Student: The binder covers a patch on a hemoglobin from Gammaproteobacteria, where several helices meet an N-terminal loop and a longer loop containing two adjacent prolines.

The target sequence is: MVRKLEPLCDKIGYARVEAVVHDFYQRLRADPELGPYFTGIPDKAAHEEKVIGYWWLAMGGRMQEPPFVDMIGAHQGLGITNRLLDRWLELFGATVDEHLEPELAAQWRQMATAVADKLRANVVRG

The starting design, a 78-residue minibinder, is: GRERLNRLREILERLEEEYEETPPSDDIDAAIERIQEYLEEVREMIESGKSSEEEIGSYQLLIEVLLDFLQRLIAQRQ

Structure prediction before any mutation:
């Protein structure tokens, strides 16, 4: 019998991806330094659904209708600094650690680090 | 390790060429599905347990590139 490797999306499960993203955005909006960057989002639930889809796809998940998420364009001109990205990663890491087993949390933190590195290269003034 | 990375780079290059040469709309849904298949494959490479930390880092960057292609295809579909 050939065993298929279970992808990260299935190890975490869609429900936990939703819970982590929702919790993270609650923490994000409440953060004194990061919160102001997120006050202009008119439909919070729709925004969170797009972010959930982004992570699902990154975890090897499939979607019939993948969301449009313009990662670079959405962050241009906001004055984002390396320090703000480090704080974002810290907050994200705390969130995944509270929801997931250590091995799964570590994998998602690794993915979040890759996203932050992309943003450092493209939107942070050097 | 290196042979798997080279294969993925070749796939990315072919995808980029296909994107530039692909007629609008009638193949875009198929291209979106293909990118999701590549994302799944790259995730499996990370999770196989046979990859070094350096290789895993490269696969994570490839995932970001694949997601960027996916975003461009979605935008093109309108």
């Amino acid at each position: 019998m050939v065993r298929k490797l279970e992808p990260l999306c299935d190890k975490i499960g869609y429900a936990r991806v939703e819970a982590v993203v929702h919790d993270f955005y609650q923490r994000l909006r409440a953060d004194p330094e990061l919160g102001p960057y997120f006050t202009g989002i008119p439909d919070k639930a729709a925004h969170e659904e797009k972010v959930i889809g982004y992570w699902w796809l990154a975890m090897g998940g499939r979607m019939q209708e993948p969301p449009f998420v313009d990662m670079i364009g959405a962050h241009q001109g906001l004055g984002i600094t390396n320090r703000l990205l480090d704080r974002w990663l810290e907050l994200f890491g705390a969130t995944v650690d509270e929801h997931l087993e250590p091995e799964l949390a570590a994998q998602w933190r690794q993915m979040a680090t890759a996203v932050a590195d992309k943003l450092r290269a493209n939107v942070v003034r050097g | 390790g290196r042979e798997r990375l080279n294969r993925l780079r070749e796939i990315l290059e072919r995808l980029e060429e296909e994107y530039e040469e692909t007629p609008p709309s009638d193949d875009i849904d198929a291209a979106i599905e293909r990118i999701q298949e590549y994302l799944e494959e790259v995730r499996e490479m990370i999770e196989s347990g046979k990859s070094s930390e350096e290789e895993i880092g490269s696969y994570q960057l490839l995932i970001e590139v694949l997601l960027d292609f996916l975003q461009r295809l979605i935008a093109q579909r309108q």

How do they fit together?

Tutor: Every structure and binding effect we discuss is computed, and none is measured. Binder helix 2 runs from the target's P66 past R62 and G60 to P7 and L5. Binder helix 3 crosses the target's M111, K118, Y54 and A58 to reach F68. Each variant is compared with the reference, the best design so far.

Student: What does Q71F/A75R do?

Tutor: It is predicted to weaken binding greatly. On helix 3, Q71 hydrogen-bonds to the backbone of target V69, and both Q71 and A75 rest against target F68. Phenylalanine cannot make that bond, but the variant has no reliable placement, so the cause is unclear. The starting design remains the reference.

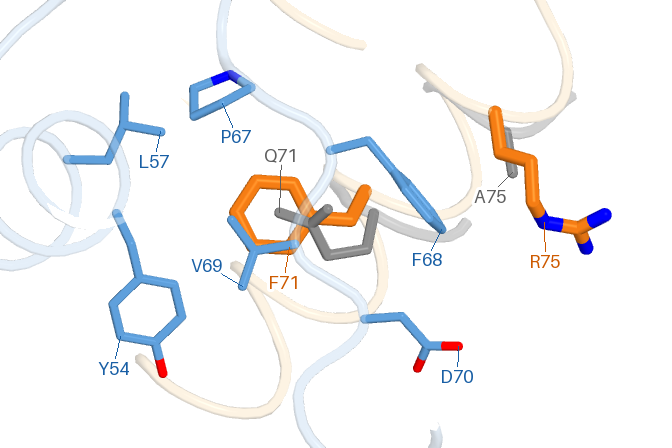
Q71F/A75R is overlaid on the reference pose near target F68 and V69, with old side chains gray, new ones orange and target residues blue. Each close-up shows one of several predicted models, with close polar atoms joined by dashes; a bond that most other predictions lack is treated as absent in the text.

Student: What about E37V/R43P/E64N/L70A?

Tutor: The modelled interaction gets weaker, and the variant is dropped. E37 and L70 only graze the target, but R43 bonds to the backbone of target A58, and E64 engages target Y54 and K118. No clear binding mode emerges. Proline may distort helix 2 and asparagine cannot form a salt bridge, though neither effect is isolated.

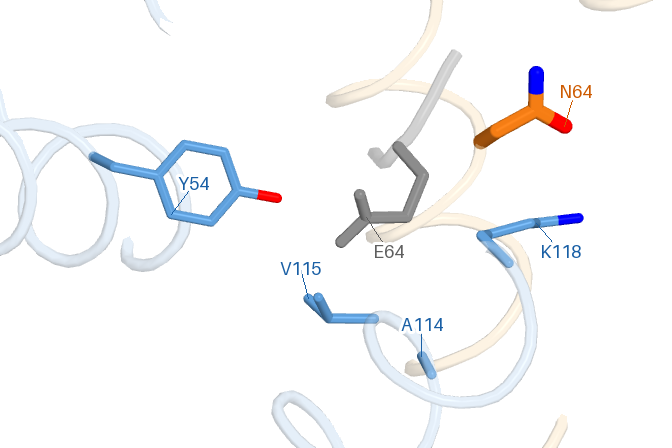
E64N is shown with target Y54, A114, V115 and K118.

Student: And Q36E/I56T?

Tutor: It underperforms badly in silico. I56 merely brushes target Q110, whereas Q36, on helix 2, lies against target L57 and R62 and bonds to the M63 backbone. The new contacts are uncertain, but glutamate lacks glutamine's hydrogen-bond donor, which may matter here.

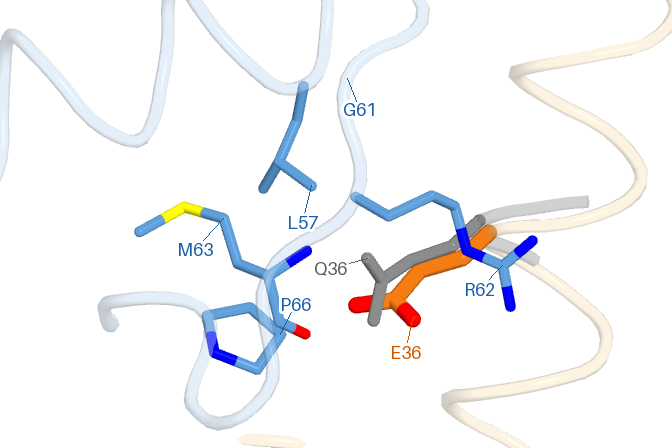
Q36E is superimposed on the reference pose beside target L57, R62 and M63.

Student: How does E40Y/E47S fare?

Tutor: It is predicted to strengthen binding and becomes the reference. On helix 2, position 40 trades a salt bridge with target R62 for packing against P7 and G60. E47 lay along the target's N-terminal stretch, bonding to the L8 backbone, while the shorter S47 bonds to the backbone of target E6. Aromatic rings stack well on proline, and serine suits a close backbone approach, so either could contribute. Nearby contacts shift too, with binder R43 and E44 now meeting target P7.

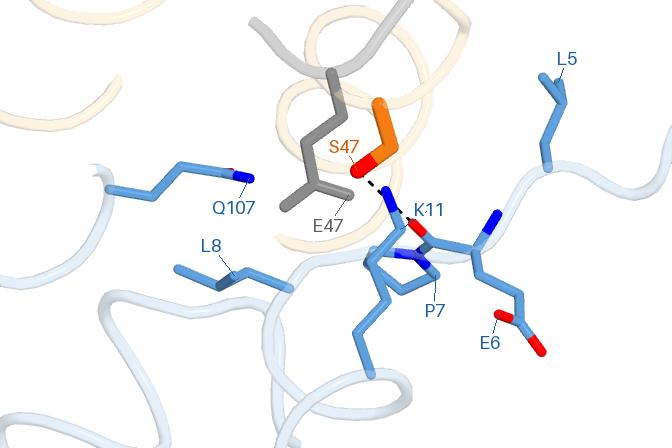
E47S appears beside target L5, E6, P7 and L8.

Student: What happens with R43K/I74V?

Tutor: The pair is predicted to be very damaging. R43 touches target P7, M59, G60 and M111 and bonds to the A58 backbone, while I74 covers target P66, P67 and F68. Lysine keeps the charge but might not reproduce the bonding geometry, and valine has less reach. Without a dependable pose, neither can be blamed.

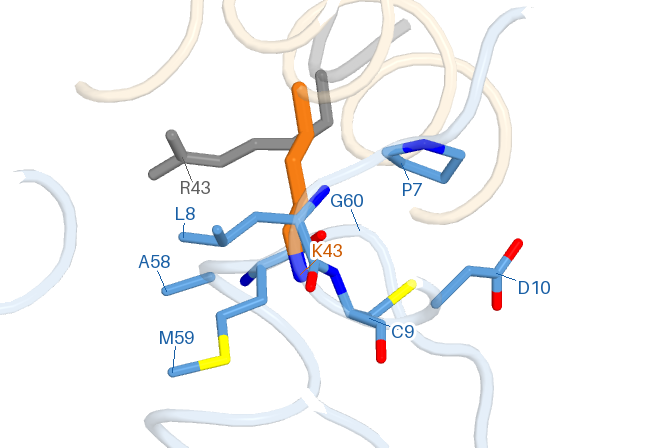
R43K is laid onto the reference pose near target P7, A58, M59 and G60.

Student: What comes of K50W/L67W?

Tutor: Predicted binding falls sharply, and the reference stands. K50 sits in a binder loop without a lasting target contact, but L67, on helix 3, nestles against target L57 and A58. Tryptophan may be too large there, although the complex is too uncertain to show it.

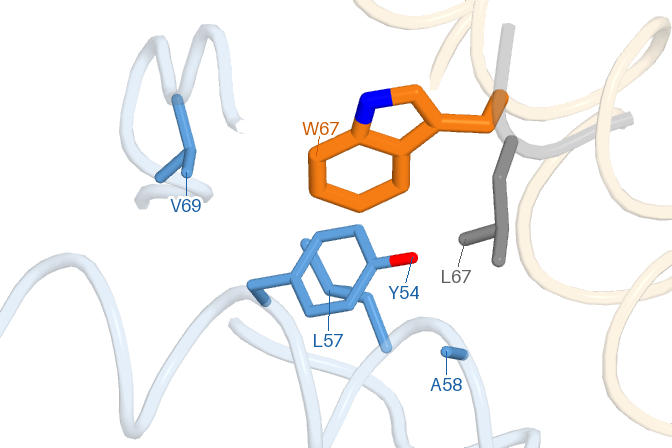
L67W is drawn with target Y54, L57, A58 and V69.

Student: How about Q36M/I74Y?

Tutor: It is predicted to diminish binding severely, leaving no convincing placement. Methionine cannot replace the hydrogen bond from Q36 to target M63, and tyrosine might crowd the target's P66 to F68 stretch, where I74 fits. Either could be responsible.

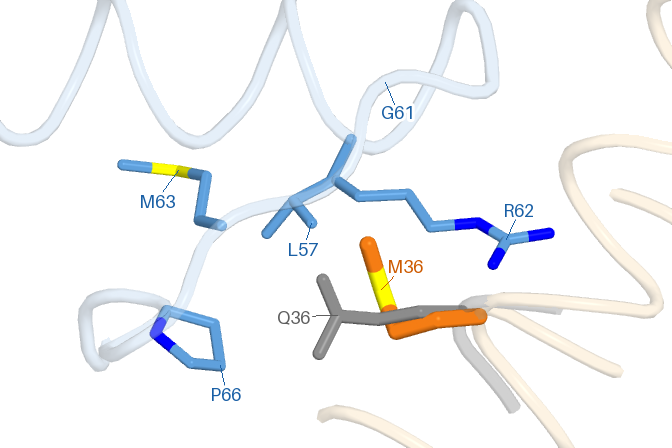
Q36M is overlaid on the reference pose by target L57, R62 and M63.

Student: And E44Q/A75R?

Tutor: This variant outperforms the reference in silico and replaces it. Q44, on helix 2, keeps glutamate's packing against target L5 and P7 and adds a hydrogen bond to the L5 backbone, plausibly because its amide can donate one. R75 leans on target F68 as alanine did. The credit cannot be divided, but arginine at 75 is evidently acceptable in this setting.

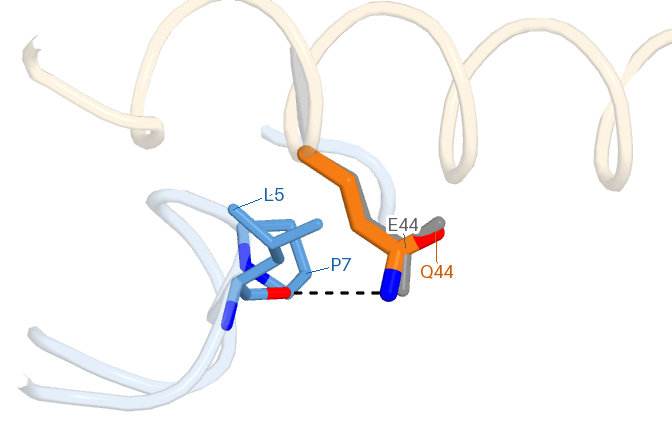
E44Q is shown next to target L5 and P7.

Student: What does Q36E/R43L give?

Tutor: The modelled interaction gets much weaker, and the binder adopts a different pose. E36 now touches target A114 and L43 touches target A58, without the former bonds to the target backbone at M63 and A58. Both substitutions remove side-chain donors, suggesting that those bonds help position helix 2. Neither is kept.

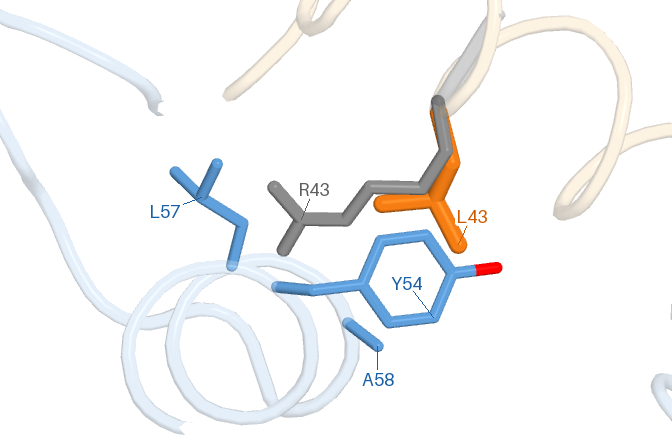
R43L is shown near target Y54, L57 and A58, with the old binder laid onto the new pose.

Student: What is the result for K50E/Q71F?

Tutor: It is predicted to boost binding, and both substitutions carry forward. F71 gives up glutamine's bonds to the backbone of target P67 and V69, but packs among target Y54, L57, F68 and V69, a hydrophobic cluster well suited to an aromatic ring. E50 only skims target R3, so F71 is the likelier contributor. Notice that F71 and R75 fared poorly together in the starting design, so their effect seems to depend on the surrounding sequence.

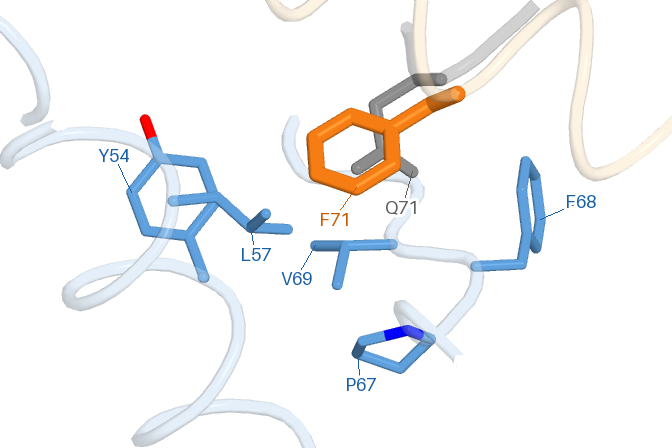
Q71F appears among target Y54, L57, P67, F68 and V69.

Student: How does I63E/L67S compare?

Tutor: It underperforms by a wide margin in silico and has no trustworthy pose. L67 covers target Y54, L57 and A58, and I63 lightly touches that same alanine. A small polar residue and a charged one are probably poor partners for this nonpolar surface.

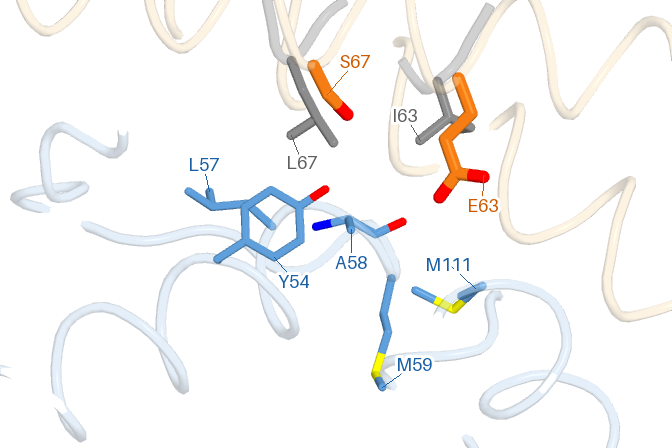
L67S and I63E are placed on the reference pose near target Y54, L57 and A58.

Student: And R43N/S47A/Q60L/R75K?

Tutor: That combination is predicted to be highly damaging. In the reference, R43 and S47 bond to the target backbone at A58 and E6, Q60 grazes target Q110, and R75 meets target F68. Alanine removes serine's hydroxyl, but with four substitutions and an unresolved arrangement, the cause stays open.

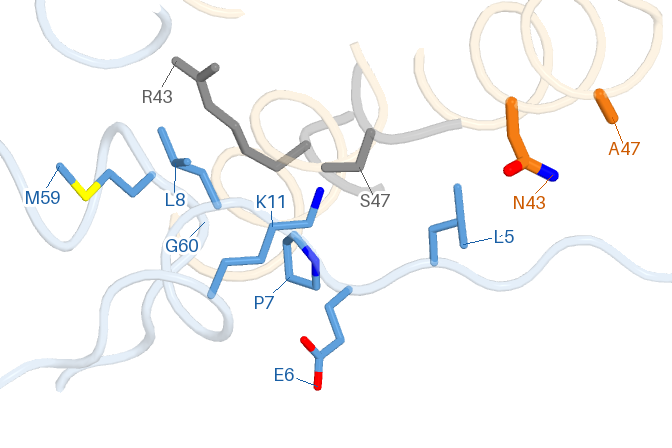
R43N and S47A are overlaid on the reference pose beside target E6, P7, M59 and G60.

Student: What about Y38K/G57Q?

Tutor: It is predicted to be tolerated, with binding essentially unchanged. Neither position 38 on helix 2 nor position 57 on helix 3 holds a consistent target contact, before or after. The reference stays.

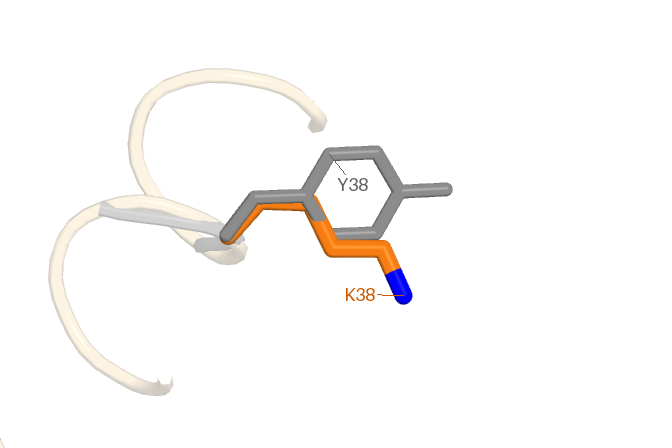
Y38K is shown with no target residue close enough to draw.

Student: What does Q44P/S47I/E50Y/L67M do?

Tutor: It is predicted to weaken binding considerably and is set aside. M67 keeps leucine's partners, P44 lies against target L5, E6 and P7, and Y50 reaches target L5. However, I47 loses serine's bond to target E6, and R43 leaves target G60. Those losses, or strain from proline in helix 2, may outweigh the added contacts.

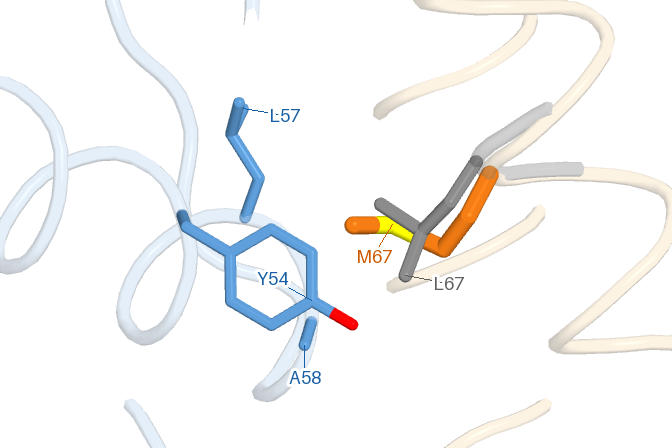
L67M is drawn against target Y54, L57 and A58.

Student: How does G1S/T22G/R43N/I74V turn out?

Tutor: It is predicted to be advantageous and becomes the reference. Binder loop positions 1 and 22 stay off the interface. N43 loses target M111 but retains P7, M59, G60 and the A58 backbone bond, while V74 keeps only target F68. Meanwhile, binder Q60, I63 and F71 gain contacts with target M111, A58 and P67, respectively. Smaller side chains may let helix 3 settle differently, though no substitution is isolated. Position 43 apparently needs no positive charge, and since V74 is accommodated here, lysine becomes the likelier culprit in R43K/I74V.

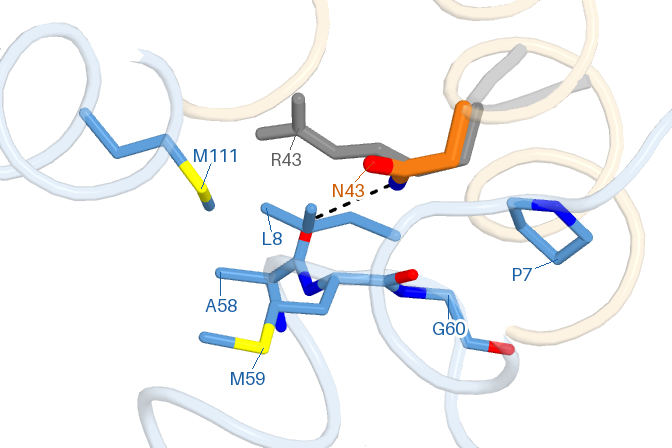
R43N appears with target P7, A58, M59, G60 and M111.

Student: And M45Q/Q60L?

Tutor: The modelled interaction gets far weaker, with no credible docking. M45 has no regular target contact, while Q60, on helix 3, rests on target M111. Leucine beside methionine looks chemically reasonable, so the contacts do not explain this. Its branched shape may fit poorly, or M45Q may disturb the binder's fold.

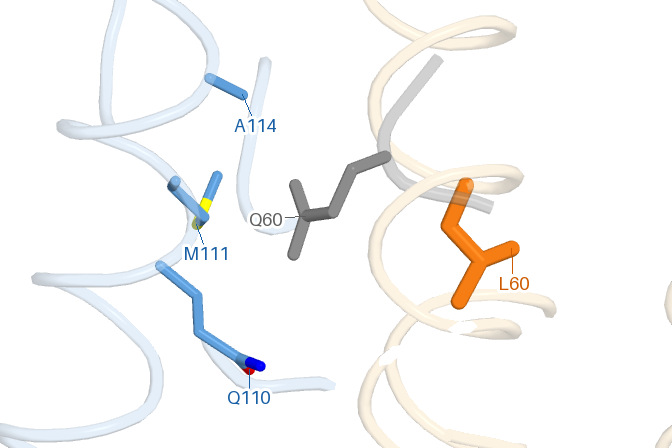
Q60L is superimposed on the reference pose near target Q110, M111 and A114.

Student: What happens with L39P/S48T/L67F/L70F?

Tutor: It is predicted to diminish binding drastically. L39 and S48 have only marginal contacts, but L67 and L70 both press on target L57. Two rings might overcrowd that spot, and proline might kink helix 2. Both ideas are tentative, as the variant's position is poorly defined.

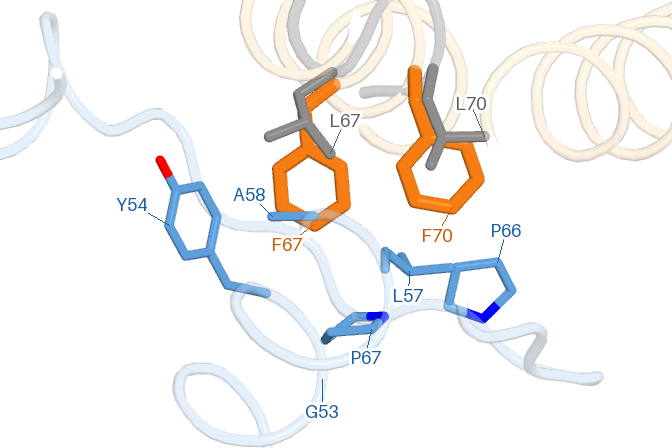
L67F and L70F are shown by target Y54, L57, A58 and P66.

Student: How about L12V/D27E/Q60L/E64D?

Tutor: It underperforms heavily in silico, without a settled binding mode. L12 and D27 lie outside the interface. E64 bonds to target Y54 and pairs with target K118, and the shorter aspartate may not reach them. Q60L, facing target M111, again accompanies a large loss, though it never appears alone.

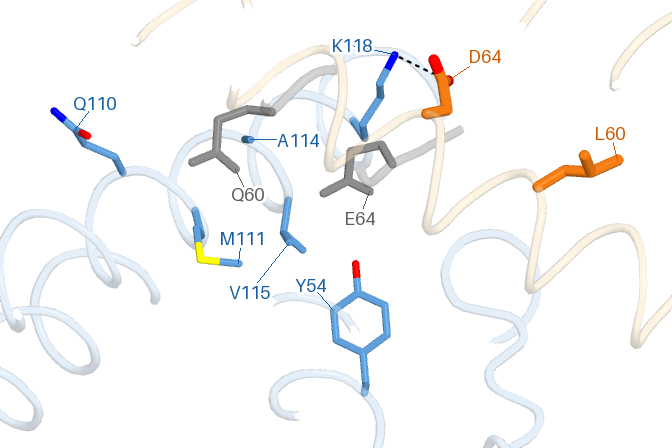
E64D and Q60L are drawn with target Y54, M111 and K118.

Student: Which design is best overall?

Tutor: It is the one carrying G1S/T22G/E40Y/R43N/E44Q/E47S/K50E/Q71F/I74V/A75R. It far outperforms the starting design in silico, and its interface is predicted with confidence.

Its sequence is: SRERLNRLREILERLEEEYEEGPPSDDIDAAIERIQEYLYEVNQMISSGESSEEEIGSYQLLIEVLLDFLFRLVRQRQ

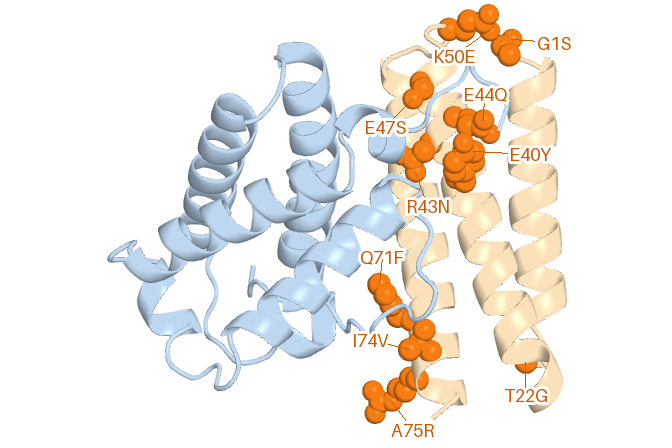
The whole final complex shows the target in pale blue and the binder in pale orange, with side chains that differ from the start as orange spheres.

Student: So what does this target want from a binder?

Tutor: Along helix 2, the predictions favor neutral polar side chains that bond to exposed target backbone: Q36 to M63, N43 to A58, Q44 to L5 and S47 to E6. Around them, Y40 lies on target P7 and bonds to D10, I32 covers target P66, and E33 pairs with target R62.

Along helix 3, they favor a hydrophobic face, with aliphatic I63, L67, L70 and V74 and aromatic F71 over the target's Y54, L57, A58, F68 and V69. Charged residues border it: E64 and D68 pair with target K118, R77 pairs with target E65, and R75 rests on target F68.

The predictions argue against proline in helix 2, replacing the glutamine at 36 or 60, shortening E64, and putting serine or a bulky ring at 67. Each of these warnings comes from combined substitutions, so it is an inference, and a substitution that fares poorly in one setting can still belong to a better design in another.